The target was 16S rRNA (guanine(966)-N(2))-methyltransferase RsmD from Flavobacteriales.

Target sequence: MRIISGIKRGQKIIYPKNSNIRPTTDFAKEALFNILNNNYQFSKINVLDLFAGTGNISFEFASRGCKNITCIDINNSIINSLKKSKVKFDFNIKVIQSDALKFLEVCKEDFEIIFCDPPFTFRYYDSIIDKINERNLLKKNGTLIIEHDNNNRFENCYLNKRYGNVNFSFFANE

Starting minibinder sequence: MKELRRRIIIRKAERAQKRHQKKLKKLRKELKKADDYKKKKEIGQKIQKIRRKMRKNLKEAAEELAKL

This is the structural model for those sequences.
Amino acid sequence: MRIISGIKRGQKIIYPKNSNIRPTTDFAKEALFNILNNNYQFSKINVLDLFAGTGNISFEFASRGCKNITCIDINNSIINSLKKSKVKFDFNIKVIQSDALKFLEVCKEDFEIIFCDPPFTFRYYDSIIDKINERNLLKKNGTLIIEHDNNNRFENCYLNKRYGNVNFSFFANE
Amino acid sequence: MKELRRRIIIRKAERAQKRHQKKLKKLRKELKKADDYKKKKEIGQKIQKIRRKMRKNLKEAAEELAKL
């Protein structure tokens, strides 16, 4: 898995070898960022990555010029890996160890993009969606993007894009 | 009586939820017909507004029930 575009294009993303991380394919990531690039100026937006994992999505935003990225993960090993990669790539990314729902409850920032790719055992998608809307964590033009498999479908998303076994579902601000 | 008051609160909340569900179904049909990204997002914003009203309705009903 590697950074596709921007100032760190082509560099490999390193993550814990024994982790249960299921990284987004390079194809799906490229397709996602083509959509986002048509609709956002990355240098002018705030991004939240709620289940950061390898940093695959966050480092792509940073490489493409996003200056305000917050990465959340509950796993200490993953947090340590993210901090090492942030230093390696010289990215100014906020890395915070927290439960995603607990973070959403106390967060005082709002974002143009909130990205959500939880582990396969996570069942609380509606709680994420509802908390973000309840606390007004999306800016007016903001979008929540949930990465999920083909076994999930969301009636209230405004766009779903499927790339093989990967789906991205898009939820607007109210 | 406490039981009658409880039923009134629940029925009021159920009627409001039904009205909102009908609006959601209509918006979902409009969303399927839209083929423009910006139009889809505008309909998505309307969907999220209705979902917020539905959460508020349930929260208000729960608060009223707790006062009984």

All structures and changes in binding described here were predicted by computation, and none was measured in an experiment.

## Variant 1: L24A/R51V

In the starting binder, L24 on helix 1 grazed the target's N156, and R51 on helix 2 lay against the same loop residue. With both shortened, the variant came out far behind in the prediction and was dropped. It could not be placed reliably on the target. Lost packing around N156 may have been responsible, though the effects of the two changes could not be separated.

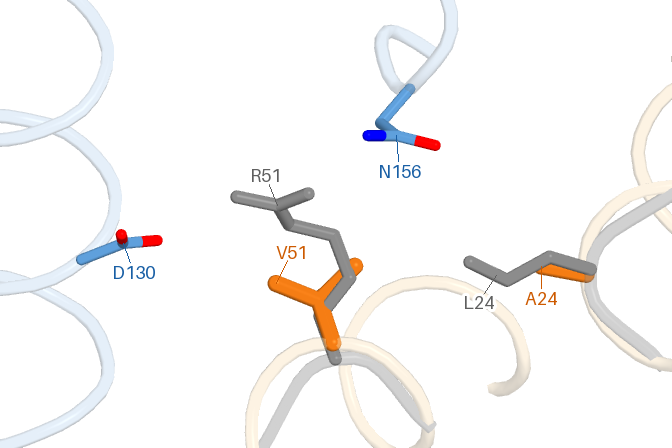
R51V and L24A laid onto the earlier pose near target D130 and N156, with old side chains in gray, new ones in orange and target residues in blue. These views use one predicted model apiece and draw its polar contacts as dashes; the text counts only contacts that most of the models share.

## Variant 2: Y37E/R55L

On helix 2, Y37 rested against target N39, Y158 and L159 and hydrogen-bonded to Y158, while R55 formed a salt bridge with target D130. Predicted binding was much weaker, so the starting sequence remained the working design. No dependable binding position emerged. Either removing the aromatic ring or breaking the charge pair could have contributed.

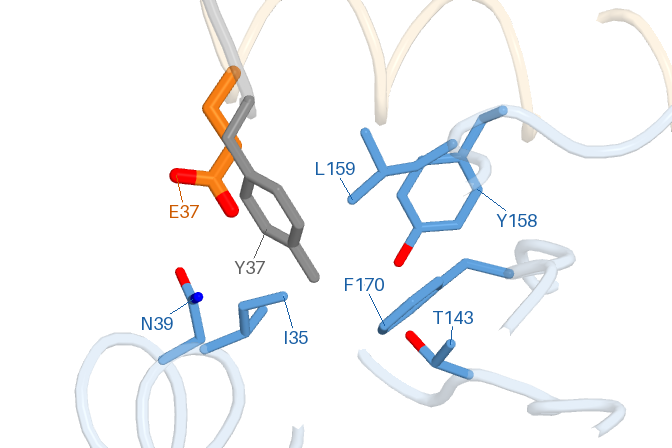
Y37E laid onto the earlier pose near target N39, Y158 and L159.

## Variant 3: K41Y

K41 on helix 2 touched target Y158 and hydrogen-bonded to target Y40 and the N141 backbone. The tyrosine variant came out ahead in the prediction and became the working design. Y41 sat against target N141, G142, Y158 and A172, with hydrogen bonds to the G142 and N173 backbones and the N173 side chain. Elsewhere, binder R28 gained a hydrogen bond to the target's E155 backbone, and binder Q45 gained one to N173. Tyrosine probably suited this junction of loops and strands because its ring offered a broad surface while its hydroxyl could still engage polar groups.

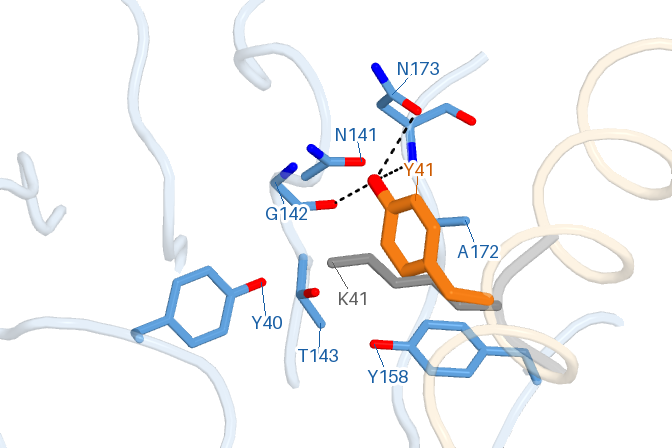
K41Y among target Y40, N141, G142, Y158, A172 and N173.

## Variant 4: Q48L

In the working design, Q48 on helix 2 hydrogen-bonded to the target's A172 backbone and touched E174. Leucine made predicted binding weaker and was not kept. L48 contacted target N156, A172 and E174, but its side chain could not hydrogen-bond. Its branched shape may have fitted too poorly to repay that loss.

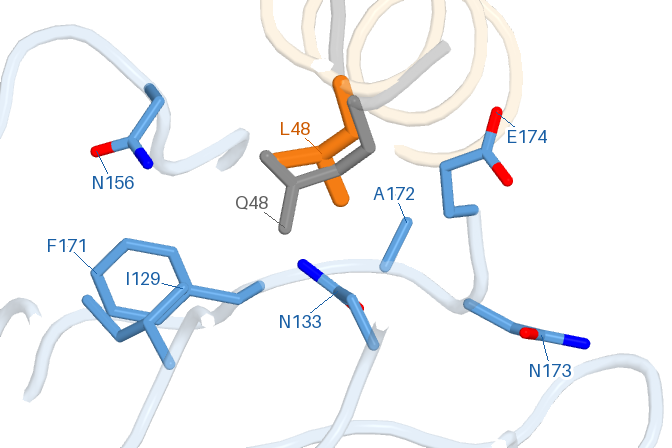
Q48L beside target N156, A172 and E174.

## Variant 5: K32R/Q48M

K32 on helix 1 had no lasting contact with the target, whereas Q48 met the target's A172 backbone and E174. Predicted binding was stronger, and both changes joined K41Y in the working design. R32 also lacked a regular partner. M48 lay against target N133 and E174, and binder R51 gained contact with target I129. Flexible, unbranched methionine may have followed this surface better than leucine, although its effect was not isolated from that of K32R.

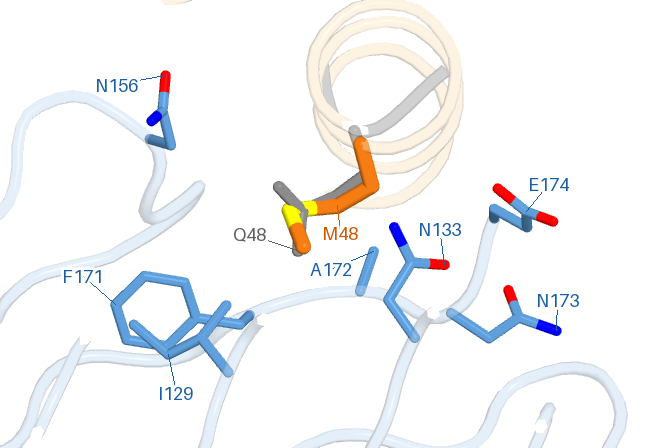
Q48M near target I129, N133, A172 and E174.

## Variant 6: L31K/Y41L

L31 on helix 1 leaned on target Y158, which Y41 also touched while bonding to target G142 and N173. This pair fell far behind the working design in the prediction and was discarded. Its placement on the target was uncertain. Plausible causes were a new charge at a hydrophobic contact, the loss of tyrosine's ring and hydroxyl, or both.

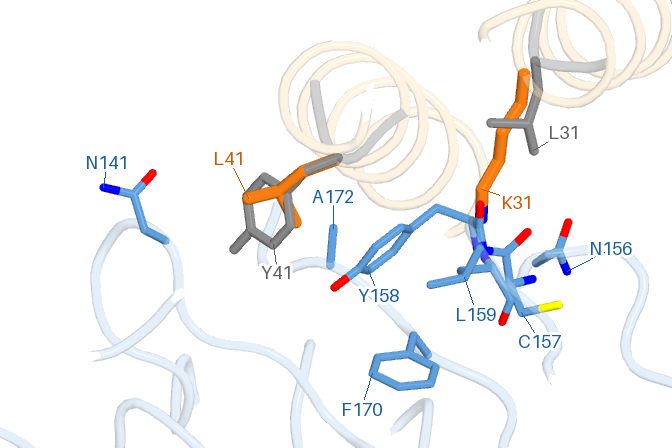
Y41L and L31K laid onto the earlier pose near target N141, Y158 and A172.

## Variant 7: R51M

By now R51 formed salt bridges with target D126 and D130 and lay along I129. Methionine gave much weaker predicted binding, so arginine stayed. M51 touched target N156 instead of that helix, and binder R28 lost its hydrogen bond to N156. A long but neutral side chain apparently could not replace a positive one facing the aspartates.

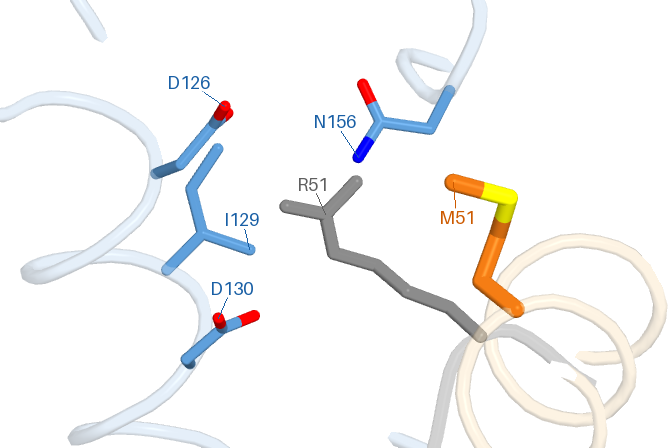
R51M with target D126, I129, D130 and N156.

## Variant 8: Y41F/M48I

Y41 hydrogen-bonded to target G142 and N173, and M48 rested against target N133 and E174. The prediction put this variant far behind, and neither change was kept. There was no trustworthy complex from which to read contacts. Phenylalanine lacks tyrosine's hydroxyl, and isoleucine branches close to the backbone, so either lost hydrogen bonding or an awkward fit could have been the cause.

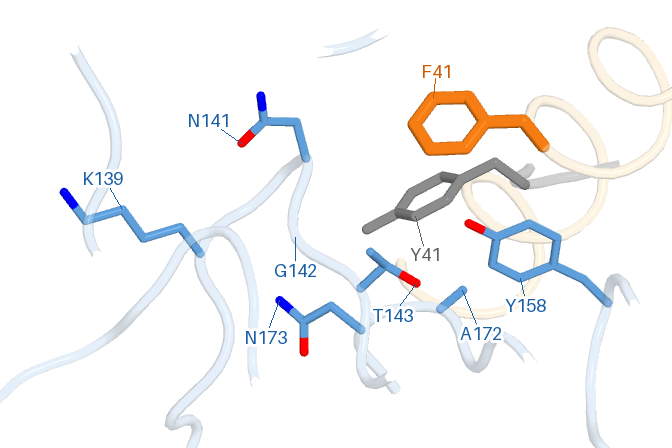
Y41F near target N141, G142, Y158 and N173.

## Variant 9: L31M/R51K

L31 touched target Y158, while R51 paired with target D126 and D130. Predicted binding was far weaker, leaving the working design as it was. The variant found no well-defined position, even though both changes preserved the general chemistry. Perhaps leucine's shape mattered, or perhaps lysine's compact amine could not span the aspartates as arginine's broad guanidinium group did.

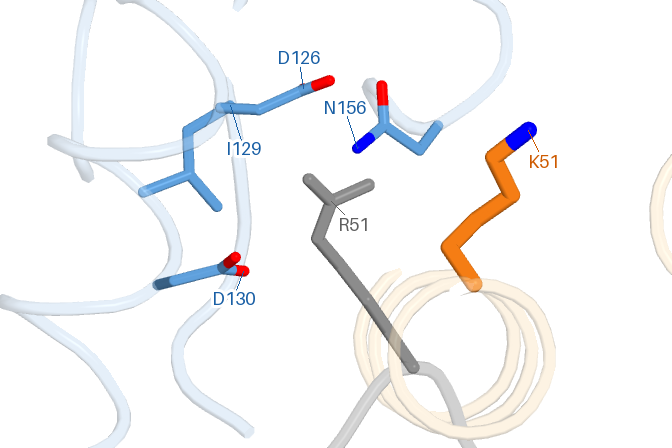
R51K with target D126, I129, D130 and N156.

## Variant 10: R52I

R52 on helix 2 formed a salt bridge with target E174, touched E134, and hydrogen-bonded to N136 and the N133 backbone. The variant came out about level in the prediction, and R52 was retained. I52 lay against target N133 and E174 without those polar bonds, and binder Y41 and Q45 lost their bonds to the target's N173 side chain. Arginine's network may have added little net benefit, as often happens where water competes for the same groups.

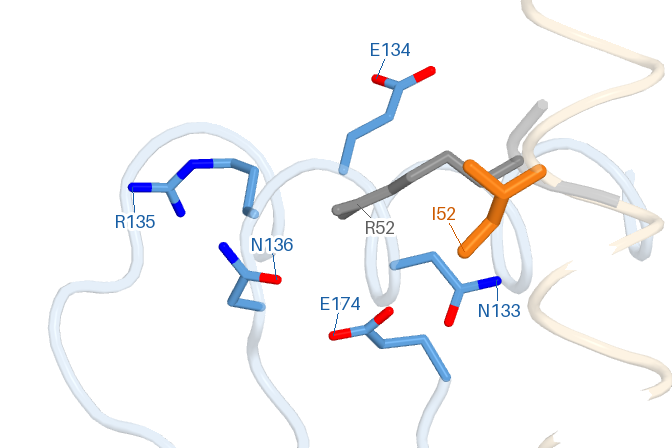
R52I beside target N133, E134, N136 and E174.

## Variant 11: L31F

L31, which met Y158 on a target strand, was replaced by a larger, aromatic residue. Predicted binding became much weaker, and leucine was kept. The binder could no longer be positioned with confidence. Hydrophobicity alone seemed insufficient here, possibly because the rigid ring crowded Y158.

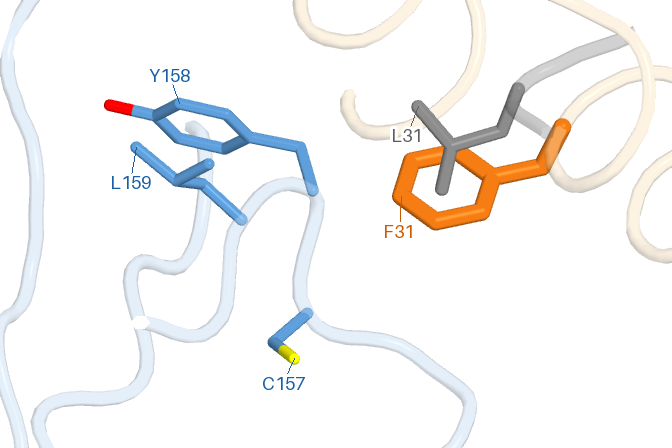
L31F next to target C157, Y158 and L159.

## Variant 12: A62R

A62, toward the end of helix 2, made no persistent contact with the target. Arginine came out ahead in the prediction and was added to the working design. R62 had no consistent target partner either, and binder Y41 lost its bond to the target's N173 side chain. The contacts did not explain the gain.

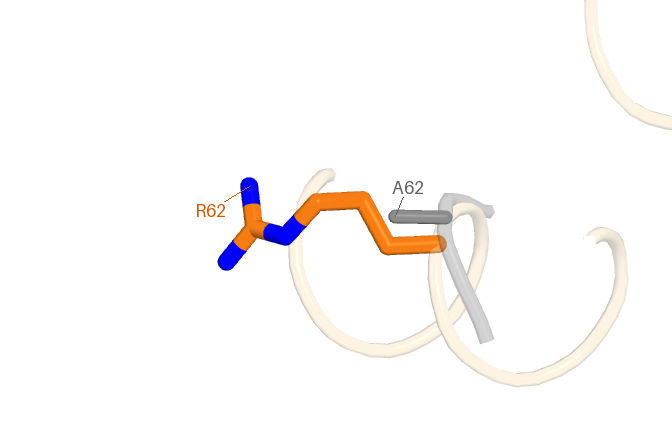
A62R, with no target residue near enough to be shown.

## Variant 13: G44S

G44 on helix 2 lightly brushed target Y158 and A172. With serine, predicted binding was far weaker, and the change was rejected. No reliable arrangement of the complex was found. Glycine probably let the helix approach the target's strands so closely that even a small side chain had no room.

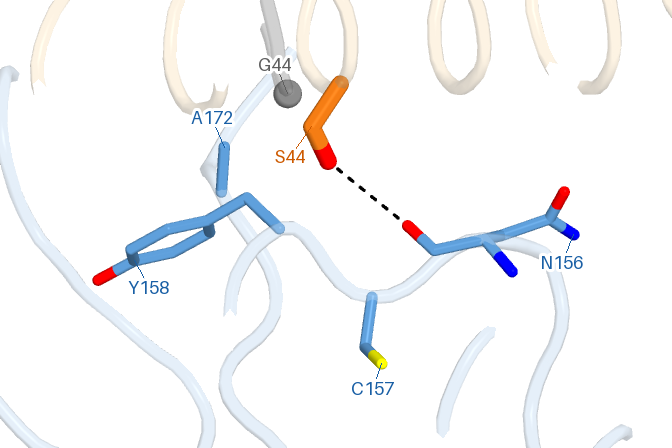
G44S near target N156, C157, Y158 and A172.

## Variant 14: Q45K/R55L

On helix 2, Q45 skimmed target A172, N173 and E174, while R55 formed salt bridges with target D130 and E134 and hydrogen-bonded to N133. Predicted binding was about the same, and the pair was not adopted. K45 touched target E174, L55 kept only a contact with D130, and binder R51 lost touch with target I129. The R55 salt bridges may have been dispensable, or lysine near the acidic E174 may have offset their loss.

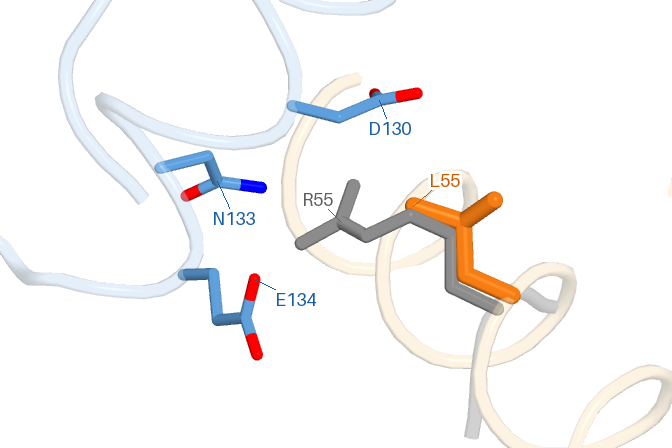
R55L with target D130, N133 and E134.

## Variant 15: K59R

K59 on helix 2 had no regular partner on the target. The prediction left this variant roughly even with the working design, which kept lysine. R59 just reached target E134, probably too marginal a contact to matter.

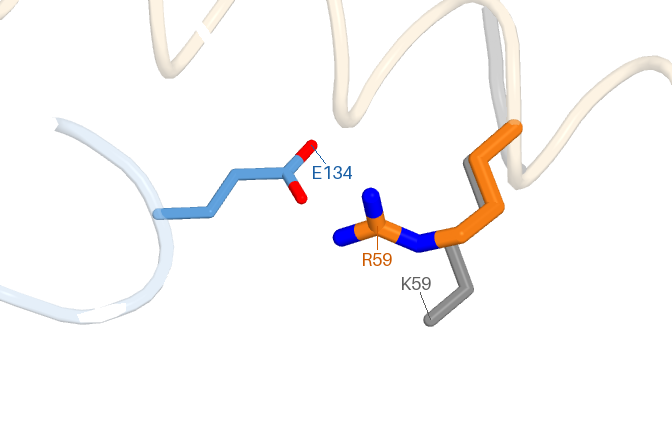
K59R near target E134.

## Variant 16: G44S/R55L

G44 lay close to target Y158 and A172, and R55 paired with target D130 and E134. The combination finished far behind in the prediction and was set aside. As with G44S alone, it had no dependable placement, suggesting that crowding by serine was enough to account for the result.

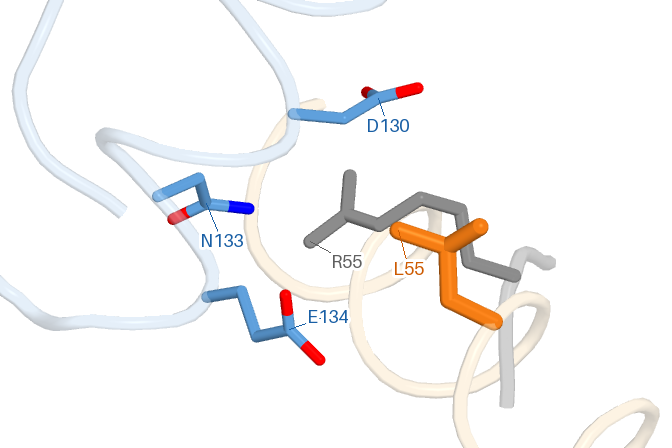
R55L alongside target D130, N133 and E134.

## Variant 17: R28Q/R51M

R28 on helix 1 formed a salt bridge with target E155 and hydrogen-bonded to its backbone and to N156. R51 engaged target D126, I129 and D130. Predicted binding was much weaker, and neither change was carried forward. The binder shifted: Q28 had no lasting contact, M51 lay against target Y158, binder M48 left N133 and E174, and binder K49 also left E174. The arginines may have held the binder in register, but R51M alone had already been very costly, so the share due to R28Q remained unknown.

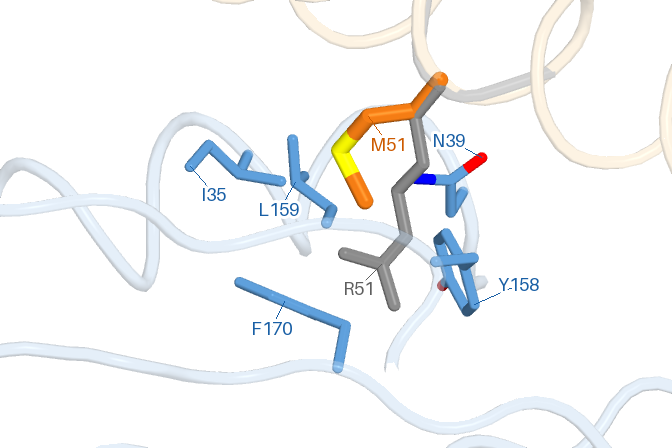
R51M with the old binder laid onto the new pose, near target N39, Y158, L159 and F170.

## The resulting design and what the predictions favored

The best design was variant 12, carrying K32R/K41Y/Q48M/A62R. Its predicted binding was far stronger than that of the starting design, and its interface was modelled with confidence.

Final sequence: MKELRRRIIIRKAERAQKRHQKKLKKLRKELRKADDYKKKYEIGQKIMKIRRKMRKNLKEAREELAKL

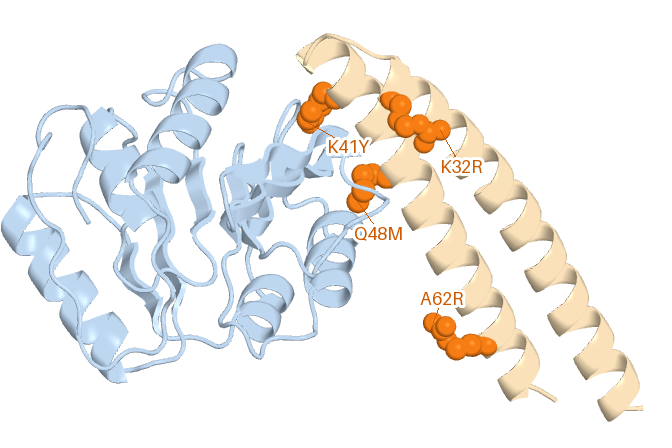
The whole final complex, with the target in pale blue, the binder in pale orange and side chains that differ from the start as orange spheres.

Around the target's Y158, the predictions favored a close fit: leucine at binder position 31, glycine at 44, and tyrosine at 41, which combined packing with hydrogen bonds to the target's loop backbones. Binder Y37 covered the neighboring N39 and L159 and also seemed worth keeping, although it was changed only in a pair. At binder position 48, methionine accompanied a predicted gain, whereas leucine came out behind glutamine.

At the target's acidic patches, the predictions favored arginine, most clearly at binder position 51 opposite D126 and D130, and less certainly at 28 opposite E155. Binder R52 and R55 appeared more tolerant despite their salt bridges, R55 at least when changed together with Q45K. Arginine at 62 was favored without any evident interface role. The clearest things to avoid were a side chain at 44, even one as small as serine's, an aromatic ring at 31, and a neutral residue at 51.